The target was a bacterial polymerase beta nucleotidyltransferase domain-containing protein.

Target sequence: MKSVREVNKMLLNNQKIKSEIERLAPKYHLSLVVLFGSQVNNKTHPQSDVDLAFLSREQLRPSDIAKLNFEFSSRLGVKDLELVDLKNAPPLLLKQIAKKSILLYEEEPSLFANFRIYALKRFMEAKKLLDLRELSLNKFLQTI

Starting minibinder sequence: MIEEIKRAMDDVMAVFDVLQEMMRETSSRDENRSLFADGDAKVTLWFTLEDMLDAEEERERRRQ

The two are predicted to dock like this:
Amino acid sequence: MKSVREVNKMLLNNQKIKSEIERLAPKYHLSLVVLFGSQVNNKTHPQSDVDLAFLSREQLRPSDIAKLNFEFSSRLGVKDLELVDLKNAPPLLLKQIAKKSILLYEEEPSLFANFRIYALKRFMEAKKLLDLRELSLNKFLQTI
Amino acid sequence: MIEEIKRAMDDVMAVFDVLQEMMRETSSRDENRSLFADGDAKVTLWFTLEDMLDAEEERERRRQ
């Protein structure tokens, strides 16, 4: 029987999976889809979560994301699919996805590289703000 | 050493501004292919520097 790690590797390299994403992309205006999370990390867990992150040219409503989740789960044969909308992801998650993810679909060749740069810039901007707030708080606490 | 690593990471971030502007201005697929490769390499470099920074900061904590 194949291990979870072997099944996940088959999913990453399966041209059918990439083809299914390409077929869904026009309906949801998808420009980027990547695999991330426990499937990309070296850790092995009994949980078989598949984490996908996507970018759409449209602002998808929560109901649209739910429909997309169902269609991906059905077409990919995956029970516990987690979808992340990159437009709404917090900066630390963006950086984590930029660091460790596998490209499944990009509408144009530059989109993944541009996303990774954007994610780092968003993270560094947020980190600078958080660092400044911590410094200000520490100064205040020293005055009481 | 920590400040040198941080400075290198900042330099990489500054290069991203230039790369993204060049990507926006270029409509040619051939010219963009080189920019994609350079951008992807710079992201990899930034993460390598981050790992080096984390290791150096851990070393400093153990001295205390």

All structures and effects on binding were predicted by computation, not measured.

## Trial 1: F16L

The starting design served as the first template, the best design so far against which a mutation was judged. F16L changed a phenylalanine in binder helix 1 that rested against target I117 and L120. The mutation was predicted to be beneficial, and this variant became the template.

Leucine touched only I117, but binder M23 now also reached I117, and binder D40 packed against target R116. A smaller hydrophobic side chain may have let the surrounding residues settle more closely onto the target.

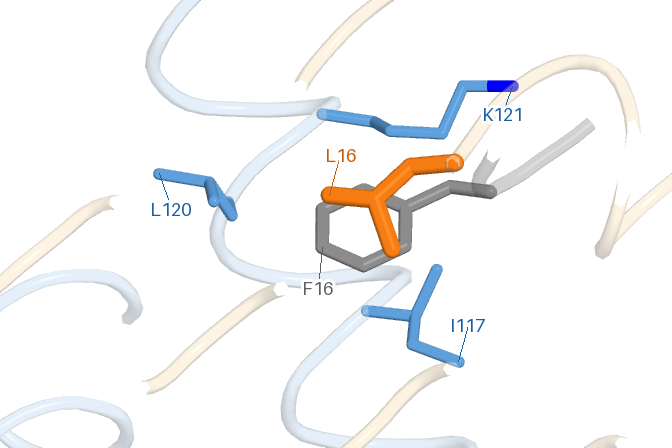
F16L beside target I117, L120 and K121, with the old side chain in gray, the new one in orange and target residues in blue. Only one of the repeated predictions is pictured each time, with dashes for its possible hydrogen bonds; the text goes by what most predictions agree on, which may be fewer bonds.

## Trial 2: V43L

In binder helix 2, V43 sat against target R116, I117 and L120, and V43L lengthened it by one carbon. This was predicted to destabilize the complex, so valine stayed.

Leucine kept the same partners, and binder F47 gained target L120. However, helix 1 residues M13, Q20 and M23 lost packing against target M124, K121 and I117, respectively. The extra bulk may have held the neighboring helix away from the target.

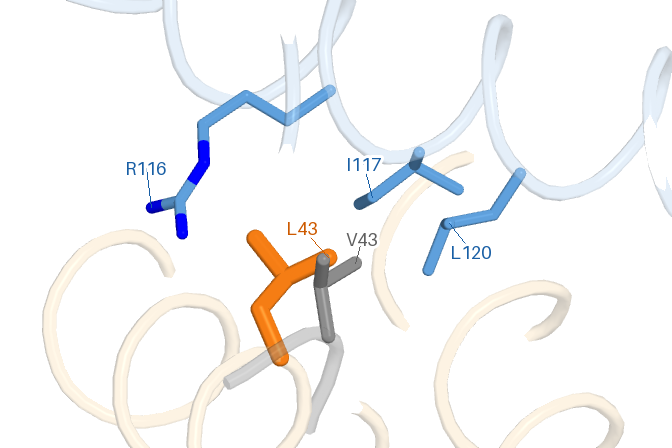
V43L with target R116, I117 and L120.

## Trial 3: T44W

T44W put a large aromatic ring in place of a helix 2 threonine that hydrogen-bonded to target R116. The predicted effect was deleterious, and the template was unchanged.

Tryptophan found no lasting partner, while binder D40 lost its packing against target A113 and R116. A small polar group probably suited the edge of this arginine better than a bulky ring did.

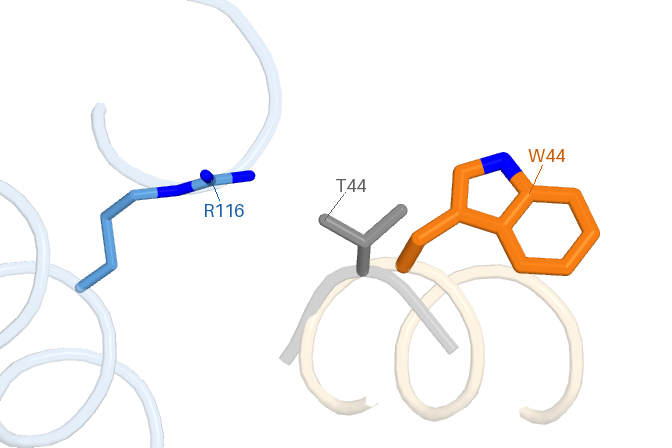
T44W with target R116.

## Trial 4: D40E

Binder D40, in helix 2, lay against target A113 and R116 and held R116 through a salt bridge and a backbone hydrogen bond. D40E preserved the charge on a longer side chain. It was predicted to be deleterious and was set aside.

Glutamate retained the salt bridge and the A113 contact, but neither the hydrogen bond nor the packing with R116. This suggested that geometry mattered here and that charge alone was not enough.

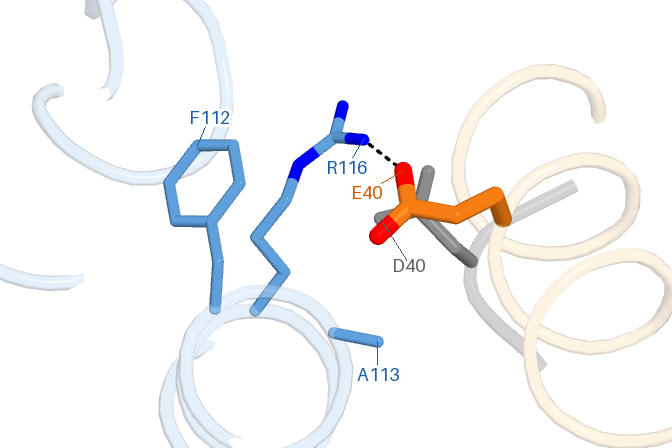
D40E with target F112, A113 and R116.

## Trial 5: D40F

D40F exchanged the same aspartate, the charge partner of target R116, for an uncharged ring. A less stable complex was predicted, and D40 remained.

Phenylalanine lay against target F112, A113 and R116 and kept the backbone hydrogen bond. The salt bridge was gone, as were the contacts of binder M23 with target I117 and binder V43 with target L120. The added packing apparently did not make up for these losses.

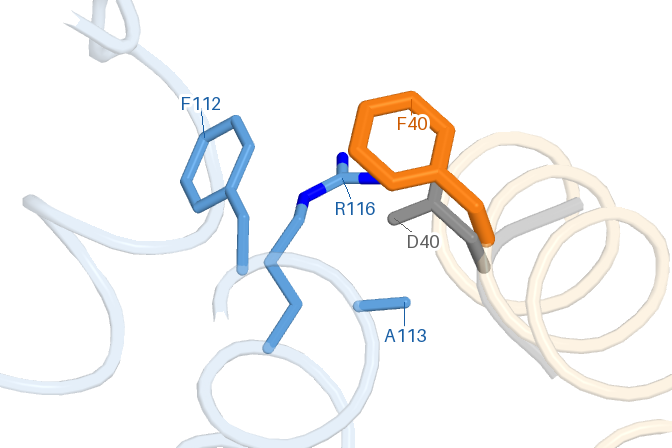
D40F with target F112, A113 and R116.

## Trial 6: D17Q

On binder helix 1, D17 formed a salt bridge with target K121. D17Q, which substituted an uncharged amide, was predicted to destabilize the complex and was not kept.

Glutamine made no persistent contact with the target, and binder M23, F36 and D40 each lost some packing. The attraction between acid and lysine likely helped hold the binder in position.

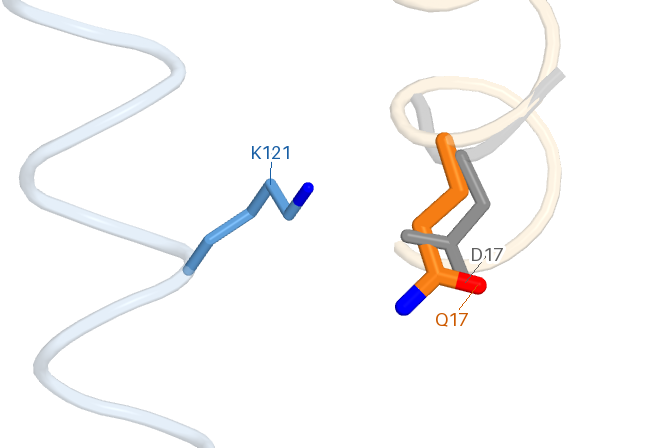
D17Q with target K121.

## Trial 7: W46N

W46N replaced the helix 2 tryptophan that covered target L120 and M124 with a small polar residue. The mutation was predicted to be strongly deleterious, and the template kept W46.

The variant could not be placed reliably on the target, so its contacts could not be read. Leucine and methionine offer a nonpolar surface, which a broad indole ring presumably buried far better than asparagine could.

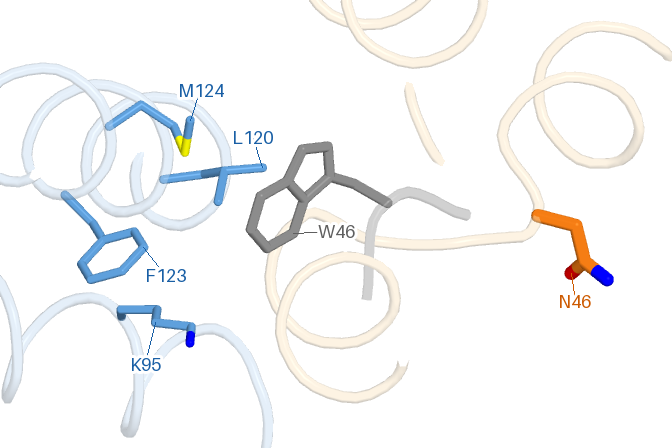
W46N, with the variant laid onto the earlier design's pose, near target K95, L120, F123 and M124.

## Trial 8: D51S

Further along binder helix 2, D51 made a salt bridge with target K99. D51S shortened the side chain and removed its charge. It was predicted to lower the stability of the complex, so aspartate was retained.

Serine only grazed K99. Loss of the charge pair was the likely cause, since a short, uncharged hydroxyl attracts lysine much less than a carboxylate does.

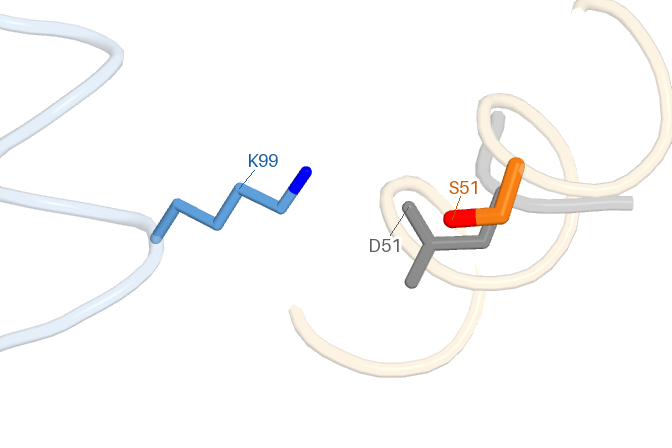
D51S with target K99.

## Trial 9: V43W

V43W placed the largest amino acid where binder V43 met target R116, I117 and L120. The complex was predicted to be greatly destabilized, and the mutation was discarded.

No trustworthy arrangement of the two proteins emerged. Taken with V43L, the result suggested a site with limited room, where leucine was an awkward fit and tryptophan could not be accommodated.

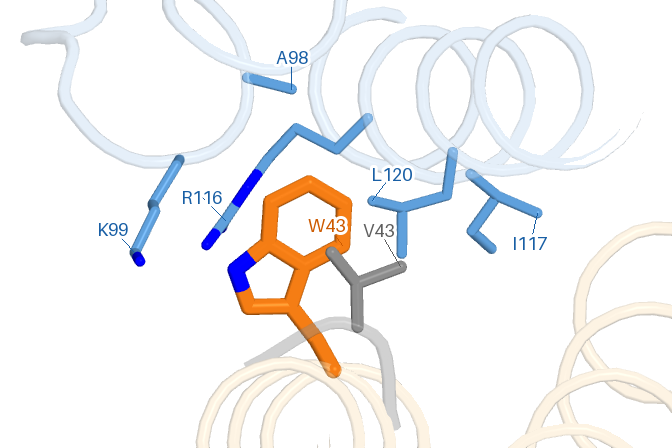
V43W with target A98, K99, R116, I117 and L120.

## Trial 10: D40Y

D40Y introduced tyrosine in place of the binder aspartate that touched target A113 and paired with R116. This mutation was predicted to be neutral, which left the template as it was.

Tyrosine leaned on target F112 and R116 and preserved the backbone hydrogen bond. Elsewhere, binder F47 gained target L120, and binder F36 traded target N114 for P109. The salt bridge thus seemed replaceable by other interactions, although the contacts did not clearly explain why tyrosine fared better than phenylalanine.

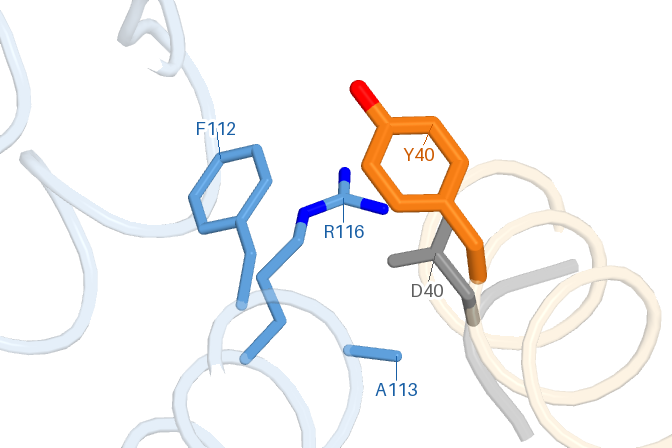
D40Y with target F112, A113 and R116.

## Trial 11: D51Y

With D51Y, a tyrosine replaced the binder aspartate paired with target K99. The change was predicted to be deleterious and was not carried forward.

The ring did not settle against the target, and binder Q20 lost its packing with target K121. A small and a large uncharged residue had now both fallen short at position 51, pointing to negative charge as the useful property.

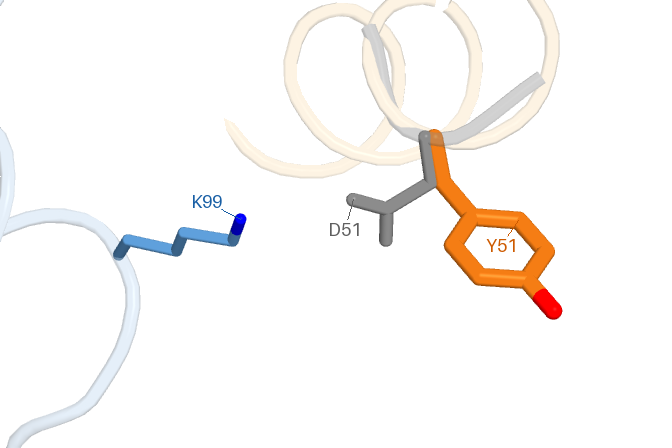
D51Y with target K99.

## Trial 12: F36I

Binder F36, in helix 2, contacted target S110 in a loop and A113 and N114 in the adjoining helix. F36I swapped its ring for a smaller, branched side chain. It was predicted to stabilize the complex and joined F16L in the template.

Isoleucine lay against target P109, S110 and A113. Binder Q20 gained a hydrogen bond to target N114, and binder F47 and E50 gained packing with target L120 and K95, respectively, while binder Q20, M23 and D40 lost some packing. A compact residue beside the loop may have allowed the whole binder to sit more favorably.

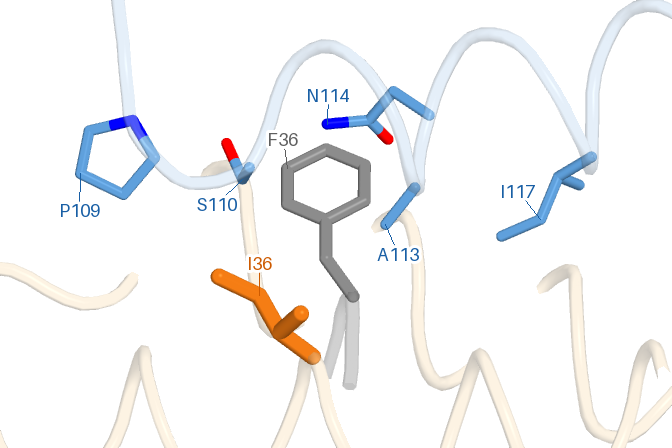
F36I with target P109, S110, A113, N114 and I117.

## Trial 13: V43A

In the updated template, binder V43 touched target R116 and L120. V43A trimmed it to a methyl group. A large destabilization was predicted, so valine stayed in place.

Alanine scarcely reached either target residue, probably leaving a gap in the interface. Since larger residues had also been disfavored, position 43 appeared to need a close match in size.

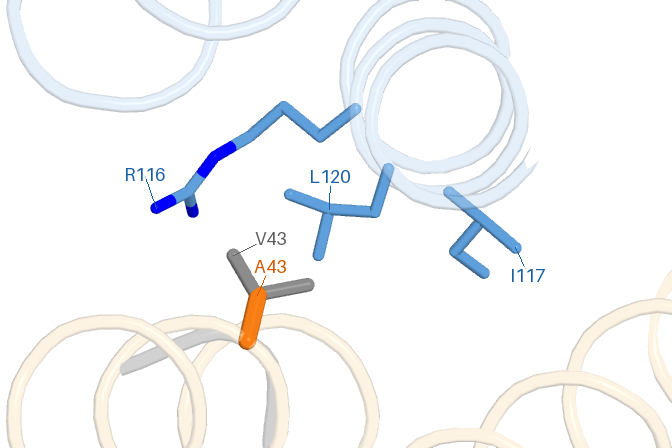
V43A with target R116, I117 and L120.

## Trial 14: Q20V

Q20, in binder helix 1, hydrogen-bonded to target N114 and K121 and rested on I117. Q20V made this position short and nonpolar. The predicted effect was beneficial, and the mutation entered the template.

Valine gave up the hydrogen bonds and packed against K121. Binder I36, D40 and V43 gained contacts with target N114, A113 and I117, respectively, though others were lost, including binder I36 with target P109. Exposed hydrogen bonds compete with water, so they may have been worth less than the rearranged packing.

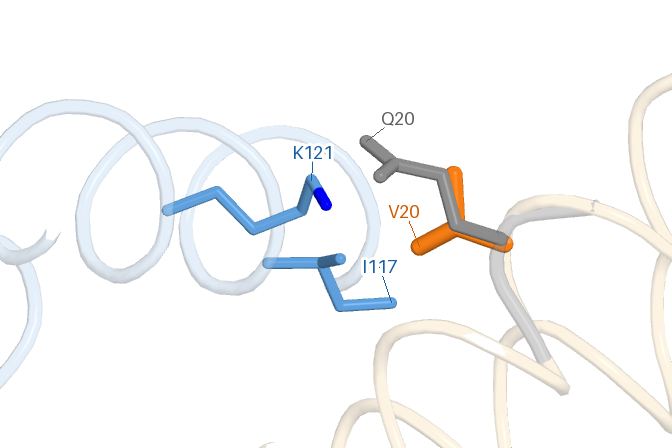
Q20V, with the old binder laid onto the new pose, near target I117 and K121.

## Trial 15: D17E

D17E lengthened the binder acid that paired with target K121. Predicted stability was essentially unchanged, and the template kept aspartate.

Glutamate formed the same salt bridge. Set beside D17Q, which had a similar length but no charge, this implied that charge mattered more than reach at position 17.

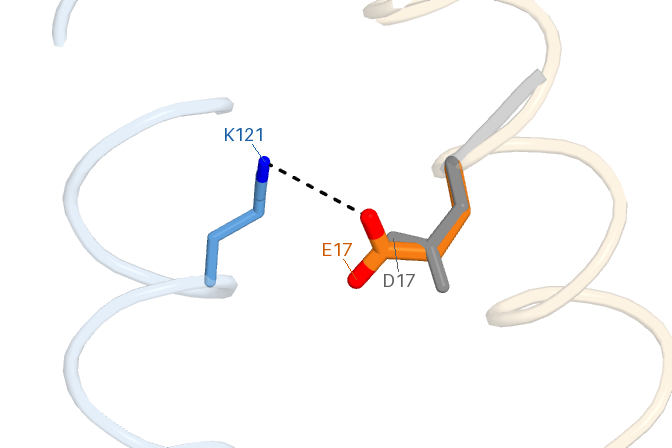
D17E with target K121.

## Trial 16: E25R

E25R reversed the charge of a binder helix 1 residue that had no lasting contact with the target. It was predicted to be neutral and was not adopted.

Arginine likewise stayed clear of the target, although binder M23 regained target I117. The position probably lay too far from the interface for its charge to matter.

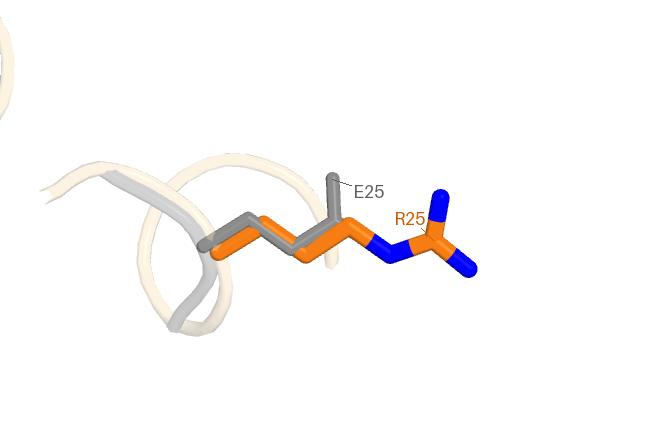
E25R, with no target residue close enough to be drawn.

## The final design

The best design combined F16L, F36I and Q20V. It was predicted to form a far more stable complex than the starting design, and its interface was modelled with confidence.

Final sequence: MIEEIKRAMDDVMAVLDVLVEMMRETSSRDENRSLIADGDAKVTLWFTLEDMLDAEEERERRRQ

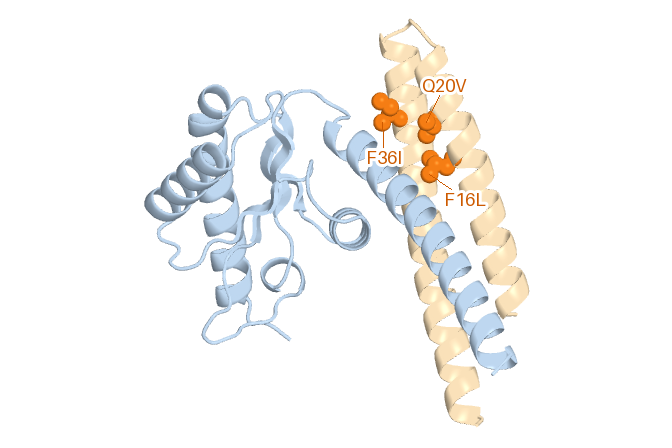
The whole final complex, with the target in pale blue, the binder in pale orange and the side chains changed by F16L, Q20V and F36I as orange spheres.

The predictions favored a closely fitted hydrophobic center over target I117, L120 and M124. Binder position 43 called for valine, with both smaller and larger replacements disfavored, and position 46 did far better with tryptophan than with a small polar residue. Compact aliphatic side chains were preferred nearby: L16 against target I117, V20 against target K121, and I36 against target S110, A113 and N114. Binder M13, R33 and F47 also packed against the target but were not varied.

Around this center, the predictions favored acids facing the target's basic residues: aspartate or glutamate at 17 for K121, aspartate at 51 for K99, and aspartate at 40 for R116, where tyrosine did about as well. Binder T44 added a hydrogen bond to target R116, and the untested binder E50 paired with target K95 and K99. The changes to avoid were resizing V43, making position 46 small and polar, removing the charge at 17 or 51, placing a bulky ring at 44, and using glutamate or phenylalanine at 40.